Researcher: The target is a probable nicotinate-nucleotide adenylyltransferase from Borreliaceae, with this sequence: MRIAILGGTYNPVHIGHIFLAKEIEYLLNIDRVIFIPTCNPAHKLIDENVSVSNRIDMLKLALENEDKMFIDDCDIINGGITYTVDTISCVKKKYKNDKLFLIIGDDLFQNFDSWKDPQSIVSSVELVVAHRIYKERLKSSFKHIYIDNKIIPISSSEIRNRIVNGLPVSYLLPFGVLKYIKDNNLYVKKVNV

The starting design is a 90-residue minibinder: HFDEIEKNYLTSDVEYTEGFIFVAMLRQIKKFYKKNKEEGGDENIDAFVYFMFNYHTKGLSKETKKKALYILENSTDEEKLEKLEEIAGL

This is the structural model for those sequences.
């Protein structure tokens, strides 16, 4: 099988993630897209209000009707600080005879040389760069390919900011995700009581 | 499944008919086109807008979807917003 690995915080998952996964599926003739939520989100603007379990639950809702999209817990199982090279090692154990494609945005690719063991990563999987912020292709000495996806200006950071400020987000979120956010009181400022 | 879609759009006292859900969907798509243009997104985002439309309109009639798809496929970006508003009755 041809398997795409799509890591991220998914805090929350949004329509842009699902669209990118469908574009990857089409452009690379992918049989399965595997979403791997990270254990340690980079942002602390809304501290401890959103758990790993919350992000997984929102992903499950987002992927409920997607027959080629799956969630993988390799990053979460490792706990603590997780490096992509270790996540790939975990995924390769599950998919020993499959061709693996690691999908990263060009925002991440620009600093790929600073990752843990970047040569080991490109030796283990096909590194695929998606356009996220640059229309032009970045240059790198590491083996990679680009896909010709469209840049869509949707980010979890902007969505979180809109929710905190009571601004409209429903059209940016997968089905059921906004209701989940409201039901679990996610992405609200902590009030000193 | 349709109950979940309806819950996501329960934000007012307005009666939720198929027509209202369709208008709400097209208004969300219009907002996204405007936002994308203002934020310097790609000039041609039709594939994403087509995806958004299909994702949010699963419960609408084939005739209504067909008309909106024709507008998406056969209009300029400025015309798309105006023609989608016409389908929505705006």
């Amino acid at each position: 099988m041809r398997i795409a690995i799509l890591g991220g915080t998914y805090n929350p998952v949004h329509i842009g993630h699902i669209f990118l996964a469908k574009e990857i599926e089409y452009l690379l003739n992918i049989d399965r897209v595997i979403f791997i939520p990270t254990c340690n989100p980079a942002h602390k603007l809304i501290d401890e209000n959103v758990s790993v379990s919350n992000r997984i639950d929102m992903l499950k809702l987002a992927l409920e009707n997607e027959d080629k999209m799956f969630i993988d817990d390799c990053d979460i199982i490792n706990g603590g600080i997780t490096y992509t090279v270790d996540t790939i090692s975990c995924v390769k154990k599950k998919y020993k005879n499959d061709k693996l494609f690691l999908i990263i945005g060009d925002d991440l690719f620009q600093n790929f040389d600073s990752w843990k063991d970047p040569q080991s990563i490109v030796s283990s999987v096909e590194l695929v760069v998606a356009h996220r912020i640059y229309k032009e292709r970045l240059k790198s000495s590491f083996k990679h390919i680009y896909i010709d996806n469209k840049i869509i200006p949707i980010s979890s950071s902007e969505i979180r900011n809109r929710i905190v400020n009571g601004l409209p987000v429903s059209y940016l979120l997968p089905f059921g995700v906004l209701k989940y956010i409201k039901d679990n009181n996610l992405y609200v400022k902590k009030v000193n009581v | 499944h349709f109950d979940e879609i309806e819950k996501n759009y329960l934000t007012s006292d307005v009666e939720y008919t198929e027509g209202f859900i369709f208008v709400a969907m097209l208004r969300q798509i219009k907002k996204f086109y405007k936002k994308n243009k203002e934020e310097g997104g790609d000039e041609n985002i039709d594939a994403f807008v087509y995806f958004m439309f299909n994702y949010h309109t699963k419960g609408l009639s084939k005739e209504t979807k067909k008309k909106a798809l024709y507008i998406l496929e056969n209009s300029t970006d400025e015309e798309k917003l105006e023609k989608l508003e016409e389908i929505a009755g705006l």

How does it sit on the target?

Modeller: It is a helical binder that cannot be placed on the target with any confidence. The structures and binding effects described here may be plausible, but all are computed rather than measured.

Researcher: Can the binder substitutions N36H/F51M/Y55S be regarded as beneficial for engaging the target?

Modeller: No, they are predicted to be detrimental. Helix 2 gains a histidine, while helix 3 trades two aromatic rings for a flexible methionine and a small serine. Neither version has a reliable placement, so contacts cannot explain the result.

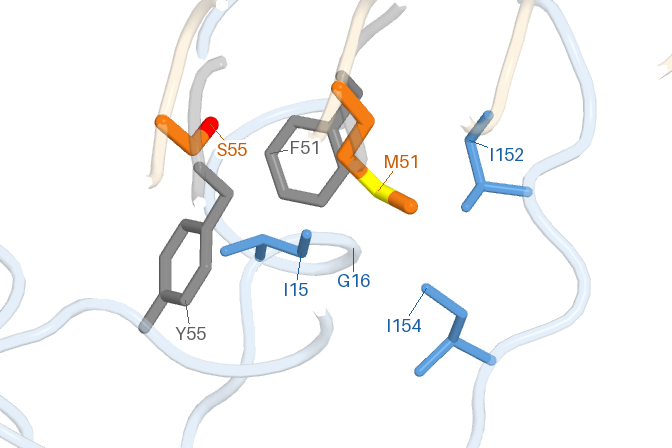
F51M/Y55S near target I15, G16, I152 and I154, with the old binder laid onto the new pose, old side chains gray, new ones orange and target residues blue. Throughout, dashed lines are the polar contacts of just the one model drawn; the text follows the consensus of the predictions, so the two can differ.

Researcher: What is your best estimate of whether D42E/F51V strengthens, weakens or preserves binding?

Modeller: Weakens, by this estimate. A loop acid lengthens, and helix 3 receives valine, which is smaller than phenylalanine and less suited to helices. That might matter, but the binding mode stays unresolved.

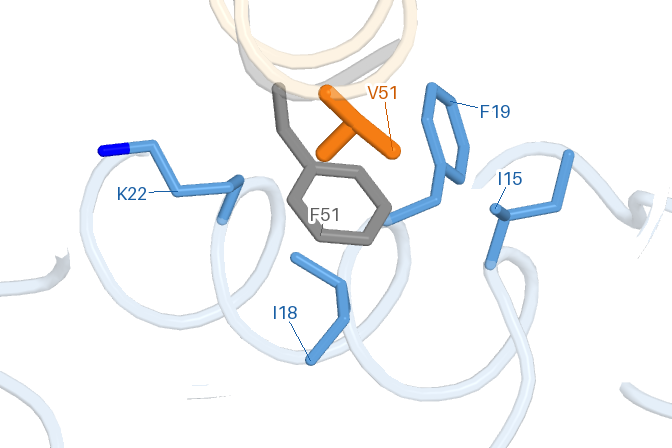
F51V near target I15, I18, F19 and K22, with the old binder laid onto the new pose.

Researcher: How does D42N/F51L change affinity?

Modeller: It probably lowers the predicted affinity. The loop loses a charge, and leucine keeps position 51 hydrophobic but lacks the flat ring. No dependable pose emerges to show which matters.

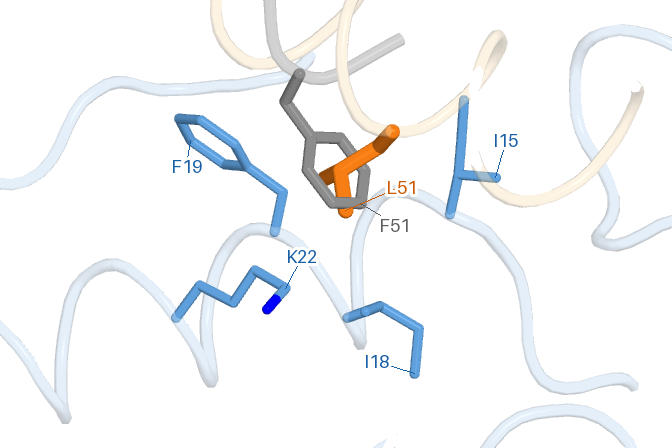
F51L beside target I15, I18, F19 and K22.

Researcher: Can N8W/F32Q/F48N be considered beneficial?

Modeller: No, it is modelled as detrimental. Helix 1 gains a bulky tryptophan, while helices 2 and 3 each exchange phenylalanine for a polar amide. Losing those hydrophobic groups may hurt, though the placement remains uncertain.

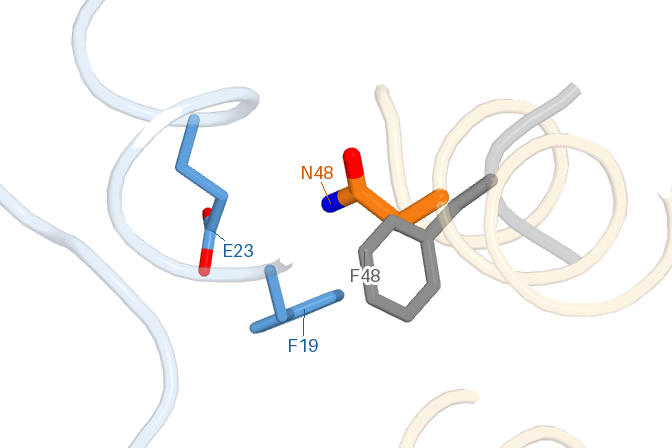
F48N near target F19 and E23, with the old binder laid onto the new pose.

Researcher: Would you expect I5M/F51E to strengthen, weaken or preserve binding?

Modeller: Weaken it, by this estimate. Position 5 in helix 1 stays hydrophobic, whereas position 51 takes a charge that would be costly to bury. There are no trustworthy contacts to test that idea against.

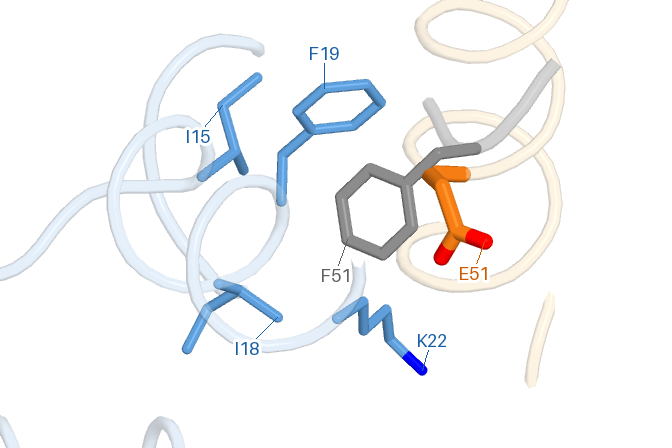
F51E beside target I15, I18, F19 and K22.

Researcher: What does H1Y/K58A do to affinity?

Modeller: Probably lowers it, according to the prediction. The amino terminus gains a tyrosine and a loop loses a positive charge. With the binder still unplaced, the cause is unclear.

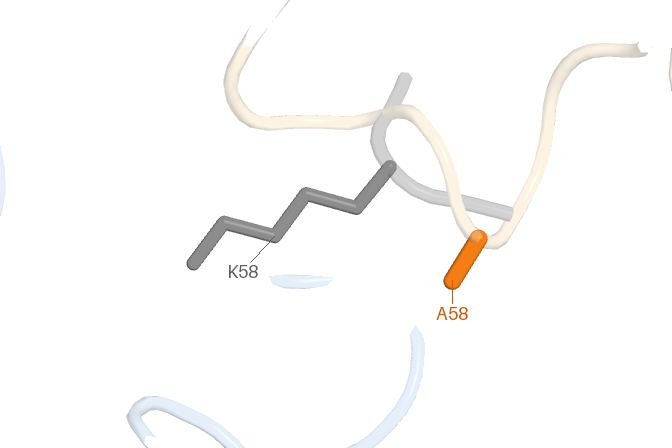
K58A, with the old binder laid onto the new pose and no target residue close enough to draw.

Researcher: Is K31L/A47G beneficial for engagement?

Modeller: No, it is predicted to be inconsequential. L31, replacing a charged residue in helix 2, finds no lasting contact, and G47 in helix 3 only grazes target F19. The starting sequence remains the working design.

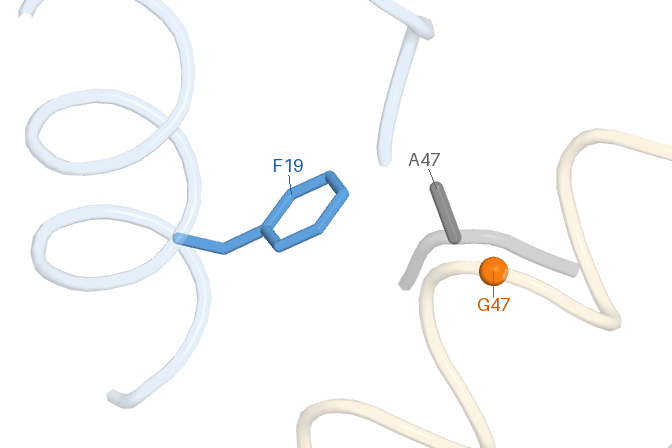
A47G beside target F19.

Researcher: Does Q28M/F51G strengthen, weaken or preserve binding?

Modeller: Weakens, by this estimate, with no reliable pose. Helix 2 swaps an amide for methionine, and glycine removes the side chain at 51, possibly loosening helix 3. Every round replacing F51 so far fares worse, though always with other substitutions alongside.

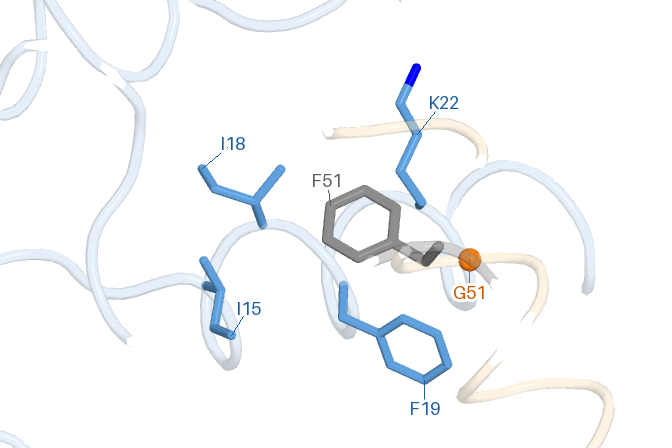
F51G beside target I15, I18, F19 and K22.

Researcher: How does I5L/E6D change affinity?

Modeller: It probably raises it, by a large predicted margin, and this becomes the working design. The binder now has a defined pose. In helix 1, D6 rests against target P168, while L5 makes no steady contact. The shorter acid may fit better beside the proline, and leucine may stabilize the helix, but the credit cannot be divided.

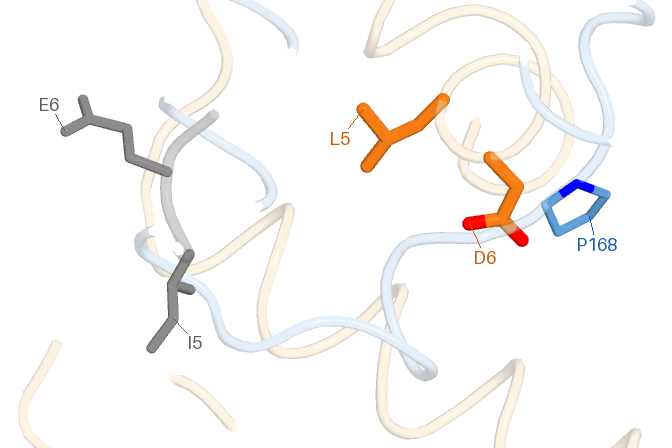
I5L/E6D with target P168, the old binder laid onto the new pose.

Researcher: Can L10Y/E18I be regarded as beneficial?

Modeller: No, it is predicted to be strongly detrimental. In the working design, L10 in helix 1 nestles among target I163, L178, I181 and K182, and E18 in helix 2 lies against target F175. The variant loses its defined pose. Tyrosine may be too large and polar for that mostly aliphatic pocket, although E18I could contribute.

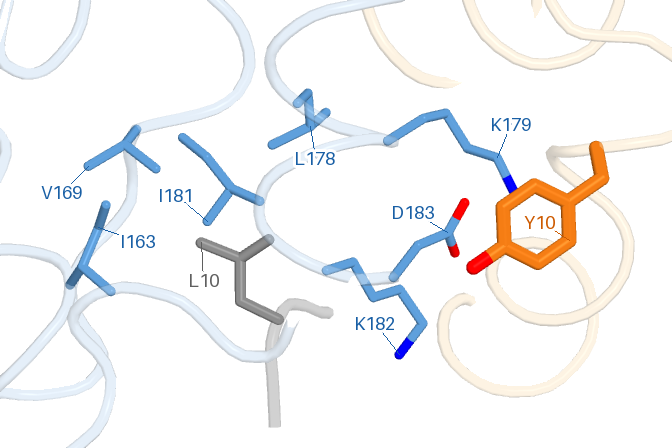
L10Y laid onto the earlier pose, among target residues including I163, L178, I181 and K182.

Researcher: What is your best estimate for S12D/I45L/A47G?

Modeller: Binding weakens greatly, by this estimate. Beforehand, loop residue S12 makes a backbone hydrogen bond to target K182, while I45 and A47 in helix 3 meet target P153 and K150 respectively. Afterwards the placement is unreliable. The new charge might disturb the loop, or leucine and glycine might loosen the helix's fit.

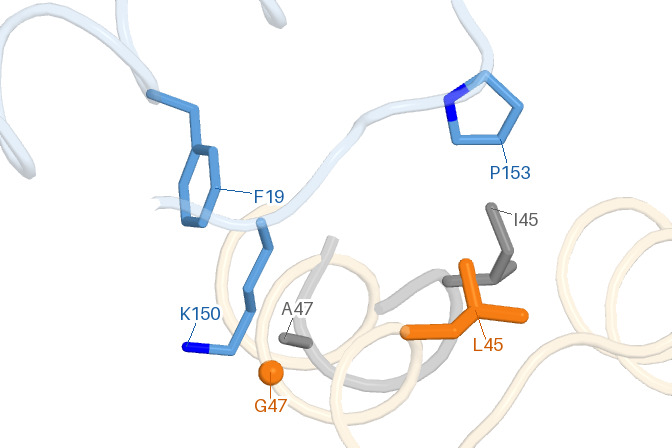
I45L/A47G near target F19, K150 and P153.

Researcher: How does L10F/Q28I/K58H affect affinity?

Modeller: It probably lowers it, and the computed drop is large. The pocket residue L10 becomes aromatic, Q28 in helix 2, which lies against target P168 and Y171, becomes branched and nonpolar, and loop residue K58, which brushes target N65 and E66, shortens. No clear pose survives. Phenylalanine has no hydroxyl, so bulk could be a problem it shares with tyrosine, though neither is tested alone.

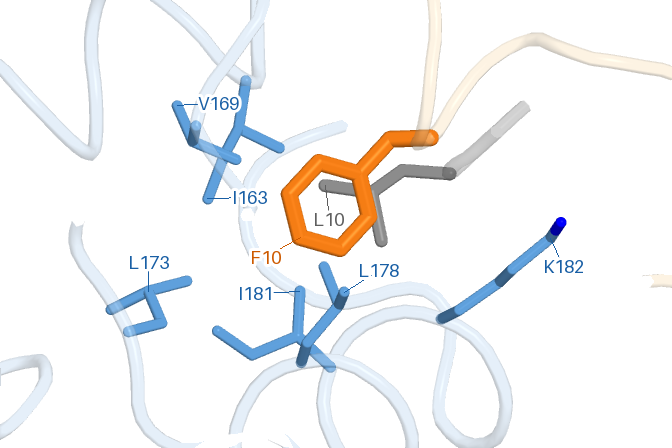
L10F among target I163, V169, L173, L178, I181 and K182.

Researcher: Does D13N/K67E/S75G count as beneficial?

Modeller: Yes, it is predicted to be beneficial, and all three substitutions join the working design. Loop residue 13 goes from no steady contact to lightly touching target K182, and binder V14 gains a backbone hydrogen bond to that lysine, while binder M25 loses target F175. Position 67 in helix 4 and loop position 75 have no steady contacts either way. A better-seated loop is one possible explanation.

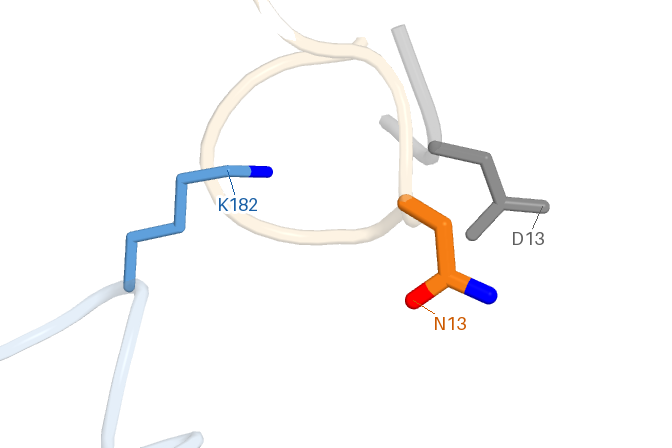
D13N beside target K182.

Researcher: Would D6E/G59H/T64I strengthen, weaken or preserve binding?

Modeller: Weaken it greatly, by this estimate. E6 keeps the contact with target P168 and adds hydrogen bonds to target V169 and S170, and binder Y55 gains one to the backbone of target F175. However, binder L10 loses target I163 and I181, and the binder's V14 bond disappears. Loop position 59 and position 64 in helix 4 stay out of steady contact. The longer acid may shift helix 1, trading valuable packing for less useful hydrogen bonds.

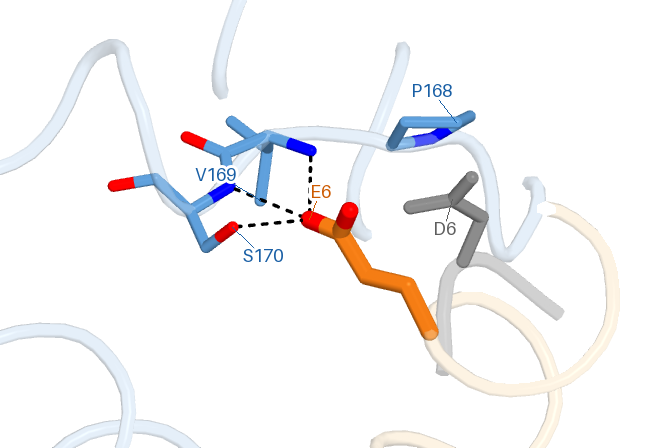
D6E beside target P168, V169 and S170.

Researcher: How does E4L/I71L change affinity?

Modeller: It probably lowers it, with a steep predicted fall. Neither position, in helices 1 and 4 respectively, holds a target contact before or after. Binder V14 loses its bond to target K182, suggesting an indirect shift, but the contacts do not explain so large an effect.

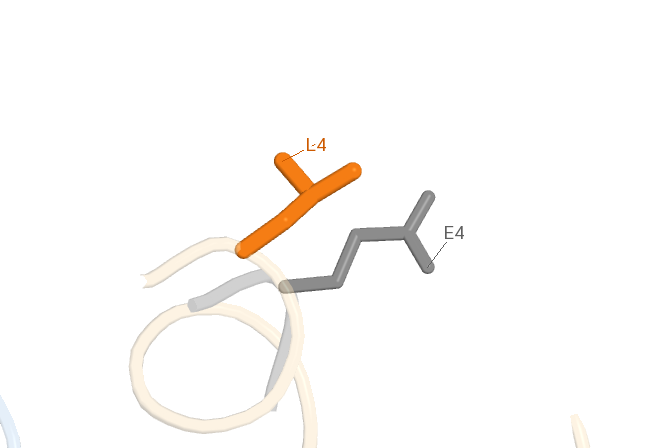
E4L, with no target residue close enough to draw.

Researcher: Can Y9L/L10K be regarded as beneficial?

Modeller: No, it is modelled as highly detrimental. Y9 in helix 1 lies against target L178 and K182 and makes a backbone hydrogen bond to the latter, all of which L9 loses. K10 leaves the leucine's pocket for target P168, and binder S12 and V14 both lose their bonds to target K182. Plausibly, the charge resists burial and the smaller residue at 9 cannot replace the ring.

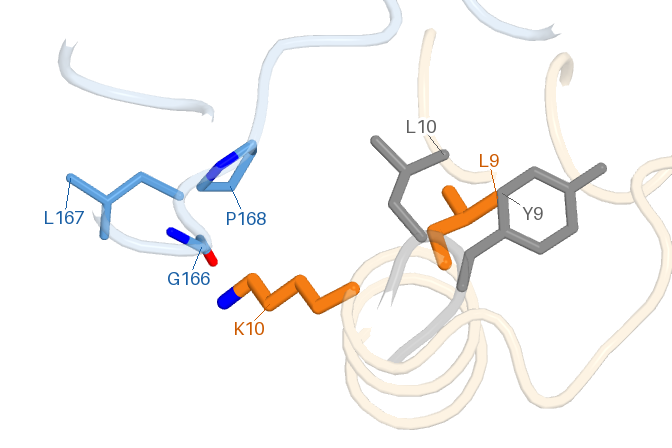
Y9L/L10K near target G166, L167 and P168, with the old binder laid onto the new pose.

Researcher: Could you estimate what F48R/Y55F does to binding?

Modeller: Weakens it sharply, by this estimate. In helix 3, F48 sits among target I15, G16, F19, I152 and I154. Y55 contacts target I15, I18 and P174 and hydrogen-bonds to the backbone of target A62. The variant cannot be placed reliably. Arginine brings charge to a hydrophobic patch and phenylalanine removes the hydroxyl, so either could be responsible.

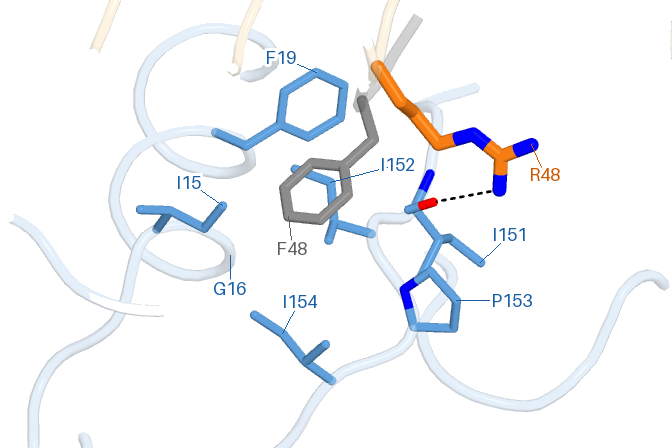
F48R among target residues including I15, G16, F19, I152 and I154.

Researcher: How does F32L/K80Y change affinity?

Modeller: It probably raises the predicted affinity, and both substitutions are kept. In helix 2, F32 skims target P153 and Y171, whereas L32 skims only the tyrosine. Position 80 in helix 5 has no steady contact in either form. Elsewhere, binder M25 regains target F175 and binder F48 reaches target L172, while binder I45 loses target P153. The smaller leucine may let the helices settle differently, although K80Y could also act indirectly.

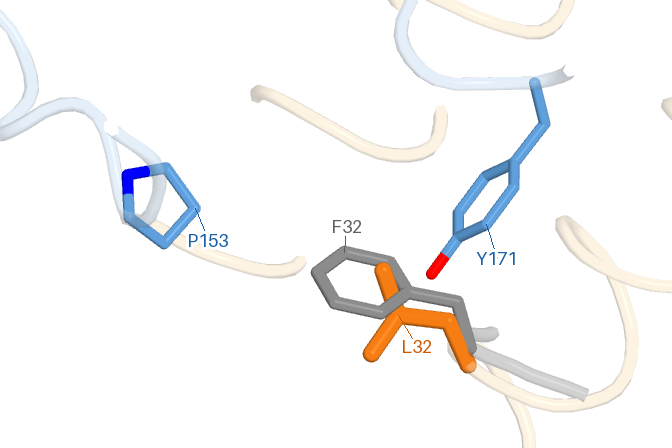
F32L near target P153 and Y171.

Researcher: Which design is best overall?

Modeller: The one carrying I5L/E6D/D13N/F32L/K67E/S75G/K80Y, which is predicted to bind far better than the start and has a confidently modelled interface. Its sequence is: HFDELDKNYLTSNVEYTEGFIFVAMLRQIKKLYKKNKEEGGDENIDAFVYFMFNYHTKGLSKETKKEALYILENGTDEEYLEKLEEIAGL

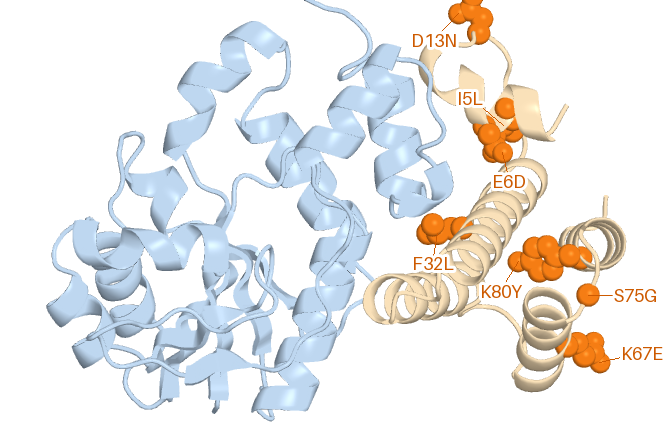
The whole final complex, with the target pale blue, the binder pale orange and side chains that differ from the start as orange spheres.

Researcher: What does this target want from a binder?

Modeller: The predictions favor hydrophobic packing with polar contacts around it. On binder helix 1, that means leucine at 10 for the pocket around target I163, L178 and I181, tyrosine at 9, and a short aspartate at 6 against target P168. Backbone hydrogen bonds from binder Y9 and the following loop hold target K182.

On helix 3, they favor aromatic rings at 48, 51 and 55 around target I15, with the two phenylalanines also covering target F19. Binder E18, I21 and M25 meet target F175, and binder M25, Q28, I29 and M52 meet target Y171. Binder N44 and H56 hydrogen-bond to the backbones of target I151 and Y171 respectively, and binder K58 forms a salt bridge with target E66.

They disfavor charge or aromatic bulk at 10, polar residues at 48, replacing F51 or Y55, and gaining hydrogen bonds at the expense of packing. Positions outside the interface can matter too. Since every round combines substitutions, these preferences for individual positions remain inferences.